# A helical minibinder against a Mur ligase-like protein

The binder covered a surface formed by one face of a helix and several neighbouring loops, where aliphatic side chains lay among arginines and aspartates. This surface belonged to a Mur ligase-like protein from Actinomycetes, whose sequence here may represent a single domain. The binder had 63 residues and met the target with two helices.

Target sequence: MIPLSLEAVATAVGGRLCDVPDPSVLMTASAVVDSRTVEPGGLFAALPGEHTDGHAFAVKAGAVEVLAARPVGVPAVVVDDVLDALGALARTVRRR

Starting binder sequence: MNNVKQDILDVIEIVLKSLYNIIKDFAGKKKPSEAERIEFKEMVAQHGRVLASLMRRLKAAPN

The two are predicted to dock like this:
């Protein structure tokens, strides 16, 4: 995929960065909704009902940020609705 | 211009792929533990609720 900065991801999904020390870091792998399938450079999108353990696990597995509806103690882009945001992100990545 | 429906369809595909992998992984277990069975049921239920929500959004989405 064509890389996106974490700042560009936040803009694309209408979210805000939270706990992101360097917004210029690049998302270089796909977004997934199963923390067990996160690839280095990827993004974990937390489905409604997701436990916080999945967020930390995804970052340990190499996720550059988490897409979540609230701050989660790891680098995140926070949005009002994760499913809407994931759709916007998928469209943005597809159009590149 | 009908990007909203396509966006929802893209998310449905992502969630279905995740659900498929969850089921495939569990089906490959010879003797799953009680904790593994509970986690599996919880993940399937979560995905089912998410898919139901996405279907409602798809039906409600503008052209």
């Amino acid at each position: 995929m064509i890389p996106l900065s974490l700042e560009a991801v936040a803009t694309a999904v209408g979210g805000r960065l939270c706990d992101v020390p360097d917004p210029s870091v690049l998302m270089t792998a796909s977004a997934v909704v199963d923390s067990r399938t996160v690839e280095p450079g990827g993004l974990f999108a937390a489905l409604p009902g997701e436990h916080t353990d999945g967020h930390a696990f995804a970052v340990k597995a190499g996720a550059v940020e988490v897409l979540a509806a609230r701050p989660v103690g790891v680098p995140a882009v926070v949005v009002d609705d994760v499913l809407d945001a994931l759709g916007a992100l998928a469209r943005t990545v597809r159009r590149r | 211009m009908n990007n909203v429906k396509q966006d929802i369809l893209d998310v449905i595909e992502i969630v279905l792929k995740s659900l498929y992998n969850i089921i495939k992984d569990f089906a490959g277990k010879k003797k799953p533990s009680e904790a593994e069975r509970i986690e599996f049921k919880e993940m399937v239920a979560q995905h089912g609720r998410v898919l139901a929500s996405l279907m409602r959004r798809l039906k409600a989405a503008p052209n």

All structures and binding outcomes described here were computed, not measured. Every swap was made in the binder, and each mutant was compared with the working design, the best one up to that point.

## 1. I14S and L54V

Together, I14S and L54V were predicted to impair binding severely. Ile14, in the binder's first helix, had rested against the target's Val33 and Leu86, and Leu54, in the second helix, against its Leu83. The mutant could not be placed reliably on the target. Both swaps removed hydrophobic bulk, a plausible cause, though their effects could not be separated.

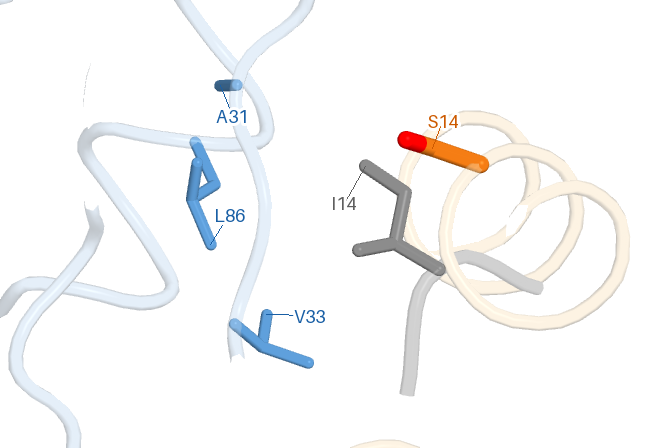
The I14S swap near target Ala31, Val33 and Leu86, with the old side chain in gray, the new one in orange and target residues in blue. In every panel, a dashed line is a polar contact in that particular model; the text follows the consensus of the predictions, so the two can differ.

## 2. D10N

D10N was predicted to be neutral, and the starting design stayed in place. Asp10, in the first helix, had touched target Ala90 and formed a salt bridge with Arg94. The uncharged asparagine only packed against Arg94, and binder Asp7 also lost its bridge to that arginine. Pairing with Arg94 therefore seemed dispensable here.

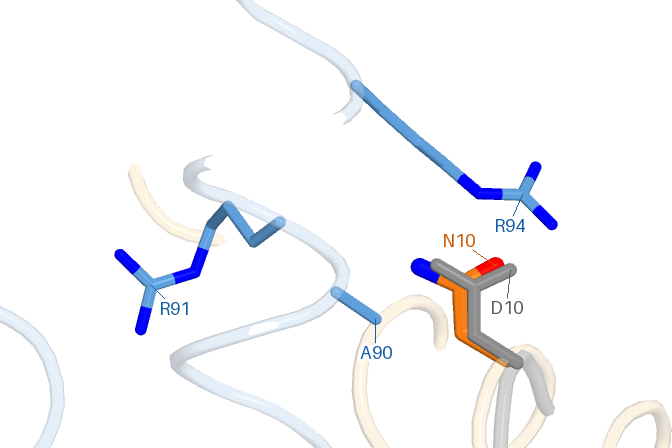
D10N beside target Ala90, Arg91 and Arg94.

## 3. H47Q

The H47Q mutant was predicted to bind far more weakly. The binder's His47, in the second helix, had lain against the target's Leu47, whereas glutamine merely grazed target Val33. Next door, binder Gln46 lost both its packing on Leu47 and its hydrogen bond to the backbone of target Pro48. The flat histidine ring may have seated this part of the helix in a way a flexible amide could not.

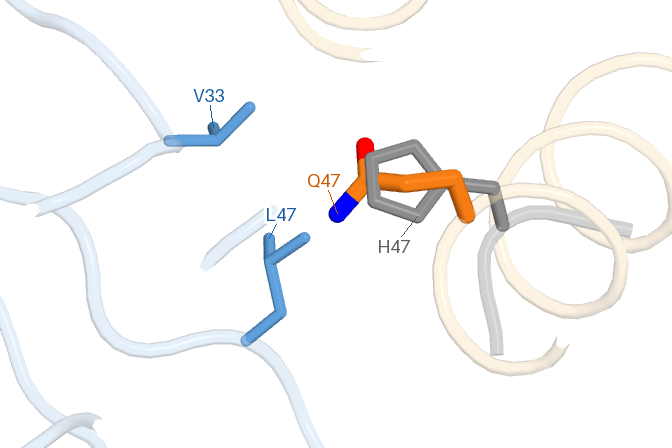
H47Q with target Val33 and Leu47.

## 4. D7E and I14V

Combining D7E with I14V was predicted to be deleterious. In the first helix, Glu7 kept the aspartate's contacts with target Gly87 and Arg91 but not its salt bridge to Arg94. Val14 still reached target Val33 but fell short of Leu86. Since mutant 2 had tolerated losing the same bridge, reduced packing was a plausible contributor, although neither swap was tested alone.

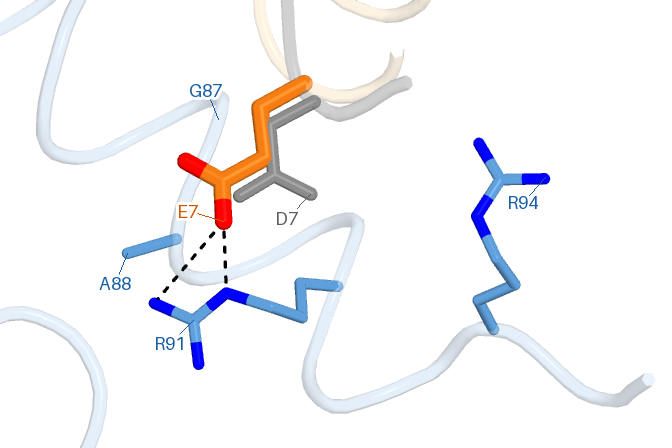
D7E among target Gly87, Ala88, Arg91 and Arg94.

## 5. D10E and E42R

The pair D10E and E42R was predicted to improve binding, and it became the working design. The longer Glu10 retained the contact with target Ala90 and the salt bridge to Arg94, and added packing against that arginine. In the second helix, Glu42 had only brushed target His51. Arg42 packed against it and hydrogen-bonded to both His51 and the backbone of Gly49. Extra reach at either position could have accounted for the gain.

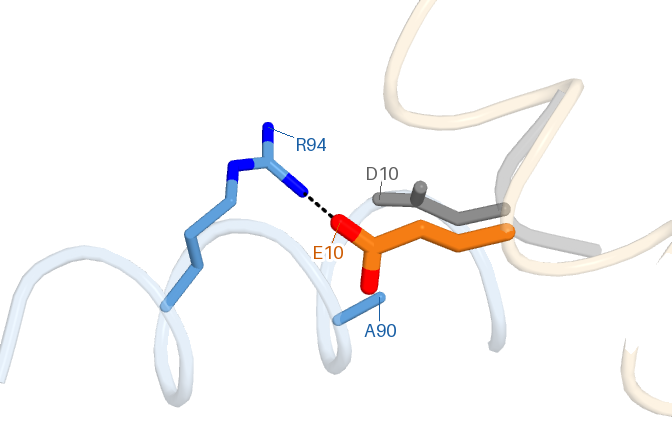
D10E next to target Ala90 and Arg94.

## 6. E10I and R57K

With E10I and R57K, the binder was predicted to bind more weakly. Lys57, late in the second helix, preserved the arginine's salt bridges to target Asp81 and Asp84 and its packing on Leu83. Ile10, branched and uncharged, made only faint contact with target Ala90 and Arg94.

Binder Gln6 and Asp7 also let go of Arg94, and Arg42 lost its hydrogen bond to target His51. Ile14 regained a contact with target Leu86 that the working design had lacked. The losses pointed toward position 10 without clearing the lysine.

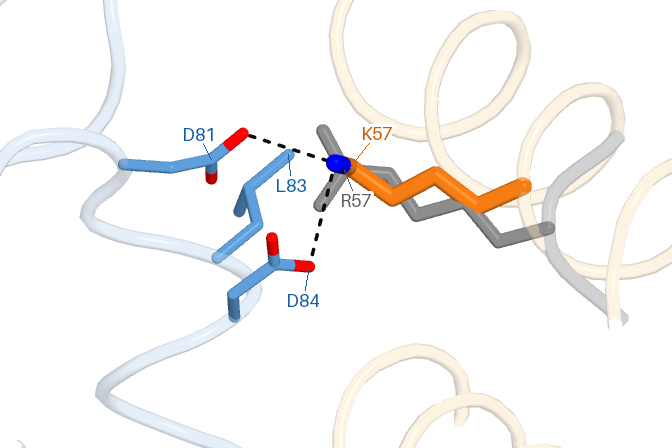
R57K facing target Asp81, Leu83 and Asp84.

## 7. I14H and L54M

A large loss of binding was predicted for I14H with L54M. Met54 packed against target Leu83 as leucine had. His14, however, only skimmed target Ala31 and Val33, where isoleucine had sat against Val33. A polar ring probably suited this aliphatic patch poorly, but the methionine may also have contributed.

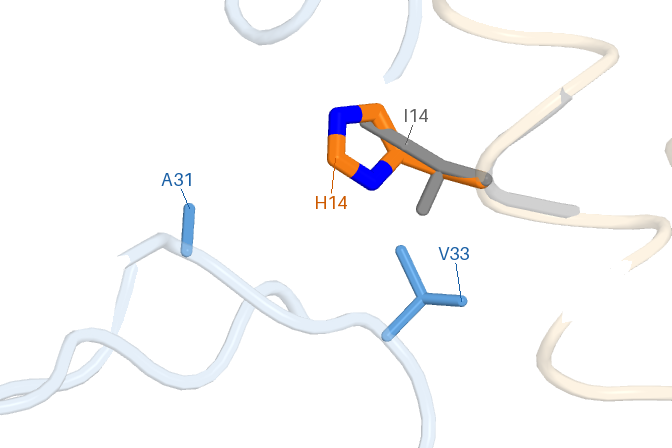
I14H near target Ala31 and Val33.

## 8. I14Y and Q46Y

Introducing I14Y and Q46Y was predicted to be strongly deleterious. Ile14 had contacted target Val33, while Gln46 had packed against target Leu47 and hydrogen-bonded to the Pro48 backbone. No dependable binding arrangement emerged for the mutant. Either bulky ring might have crowded the interface, and tyrosine would not easily have reproduced the glutamine's hydrogen bond.

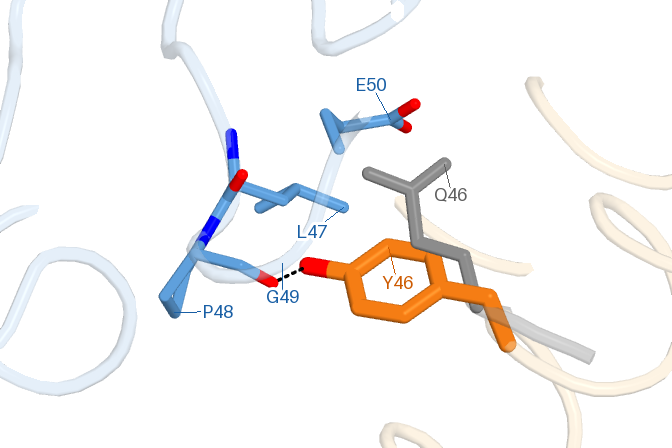
Q46Y beside target Leu47, Pro48, Gly49 and Glu50.

## 9. V11T

On its own, V11T was predicted to impair binding sharply. Val11, in the first helix, had packed against target Leu86. Threonine kept that contact, added one with target Leu83 and hydrogen-bonded to the Gly87 backbone, so the contacts did not explain the result. The cost of burying a hydroxyl among leucines may have outweighed the new bond.

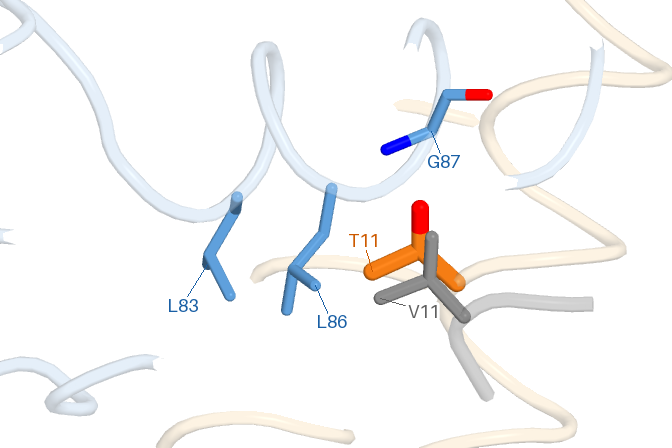
V11T with target Leu83, Leu86 and Gly87.

## 10. A35E

A35E was predicted to leave binding essentially unchanged and was not kept. Neither alanine nor glutamate at this second-helix position made lasting contact with the target, which presumably explained why the added charge mattered so little.

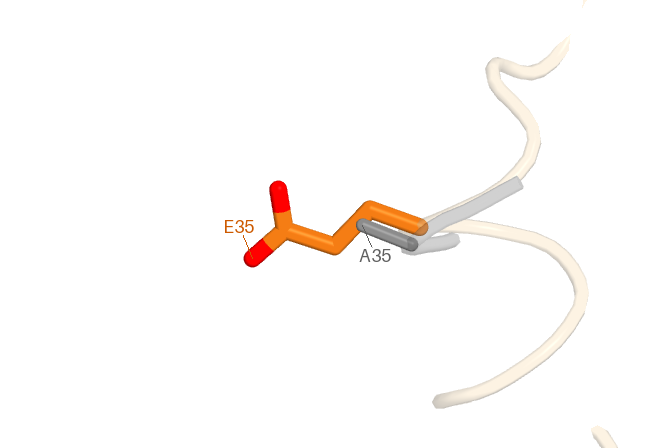
A35E, with no target residue close enough to be drawn.

## 11. N3R and V50I

The mutant carrying N3R and V50I was predicted to bind more weakly. Near the binder's N-terminus, Asn3 had lightly touched target Arg91 and Arg94, and Arg3 packed against Arg91. In the second helix, Ile50 added target Pro48 to the valine's contacts with Leu47 and Leu83.

Binder Ile14 picked up target Leu86, but Gln6 and Asp7 lost their hold on Arg94. Repulsion between arginines, or a shift forced by the larger isoleucine, could have offset the added packing.

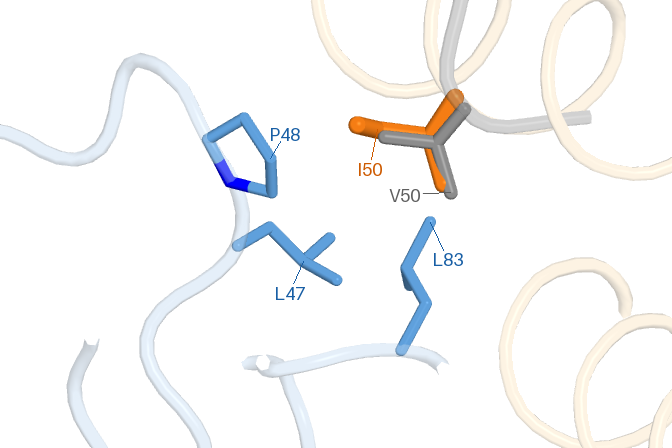
V50I against target Leu47, Pro48 and Leu83.

## 12. R42E and M55I

R42E with M55I was predicted to be neutral, so the working design kept Arg42 and Met55. The restored glutamate hydrogen-bonded to target His51 but lacked the arginine's packing there and its bond to Gly49. Position 55, in the second helix, stayed clear of the target with either residue. This hinted that D10E had mattered more in mutant 5, though the accompanying M55I left that uncertain.

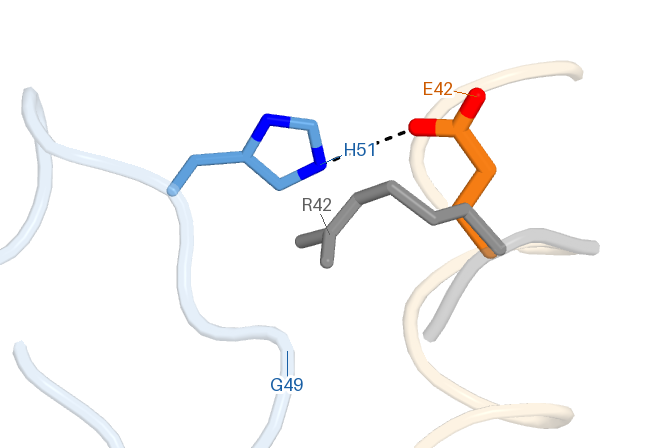
R42E near target Gly49 and His51.

## 13. I14L and K59E

I14L together with K59E was predicted to be beneficial, and both were carried forward. Leu14 lightly touched target Ala31, Val33 and Leu86, in place of isoleucine's firmer contact with Val33. Position 59, near the end of the second helix, had no persistent target contact before or after. The contacts offered no clear explanation. Leucine's greater helix propensity or the change in overall charge might have helped.

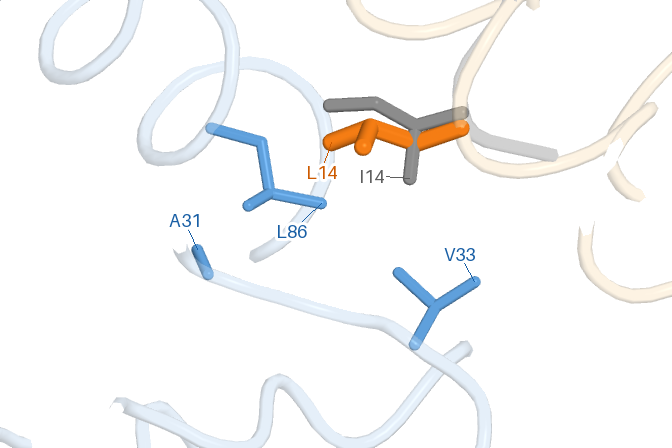
I14L among target Ala31, Val33 and Leu86.

## 14. D7S and L14K

The swaps D7S and L14K were predicted to weaken binding drastically. Asp7 had packed against target Gly87 and Arg91 and formed salt bridges with Arg91 and Arg94, while Leu14 had bordered the target's aliphatic patch. The mutant had no trustworthy placement. Removing an acid beside arginines and putting a charge beside hydrophobic residues were both plausible causes.

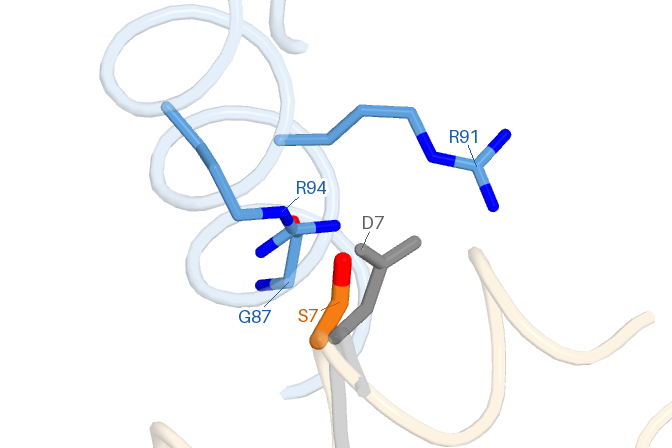
D7S with target Gly87, Arg91 and Arg94, the mutant laid onto the earlier design's pose.

## 15. D7N and D25R

Binding was predicted to be much weaker with D7N and D25R, and again no reliable complex was obtained. Asparagine removed the charge that had paired with target Arg91 and Arg94. Further along the first helix, Asp25 had formed a salt bridge with target Arg36, where an arginine would instead face a like charge. Either change could have undermined the charge match between the proteins.

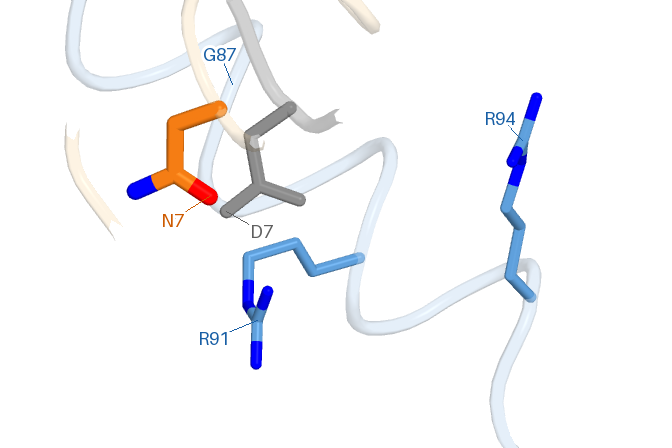
D7N beside target Gly87, Arg91 and Arg94.

## 16. N3L

The N3L mutant was predicted to bind more tightly and became the working design. Where Asn3 had only grazed target Arg91 and Arg94, leucine settled against Asp84, Gly87 and Ala88. Binder Met1 gained packing on target Asp84 and Ala88, and the backbone of binder Asn2 hydrogen-bonded to target Arg91. The small glycine and alanine apparently left room for a hydrophobic side chain to anchor the N-terminal loop on the target helix.

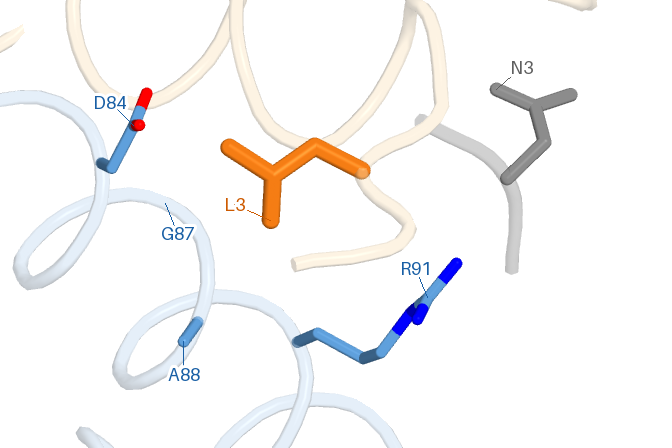
N3L with target Asp84, Gly87, Ala88 and Arg91, the old binder laid onto the new pose.

## The final design and what this target favors

Mutant 16 was the best design overall, carrying N3L, D10E, I14L, E42R and K59E. It was predicted to bind far more tightly than the starting design, with a confidently modelled interface.

Final binder sequence: MNLVKQDILEVIELVLKSLYNIIKDFAGKKKPSEAERIEFKRMVAQHGRVLASLMRRLEAAPN

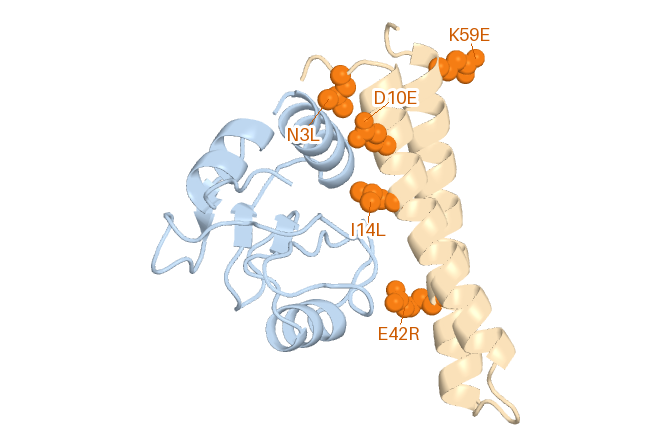
The final complex, with the target in pale blue, the binder in pale orange and the side chains that differ from the start as orange spheres.

The predictions favored a nonpolar centre, with binder Val11 on target Leu86, Val50 and Leu54 on Leu83, and the His47 ring on Leu47. Leucine at binder position 3 extended this packing over target Gly87 and Ala88. Single swaps gave the clearest support for Leu3, Val11 and His47, and argued against a hydroxyl at 11 or glutamine at 47. Position 14 fared best with leucine or isoleucine. Smaller, polar, aromatic or charged residues there appeared only in mutants predicted to bind more weakly, though always alongside another swap.

Around that centre, the predictions favored complementary polar groups: binder Asp7 and Glu10 toward target Arg91 and Arg94, Asp25 toward Arg36, Arg57 toward Asp81 and Asp84, and Gln46 toward the Pro48 backbone. Every mutant that replaced Asp7 was predicted to lose ground, again in paired swaps, whereas position 10 tolerated asparagine and positions 35, 42 and 55 appeared permissive. The predictions argued against trading hydrophobic fit for an extra hydrogen bond, and suggested keeping new positive charge away from the target's arginines.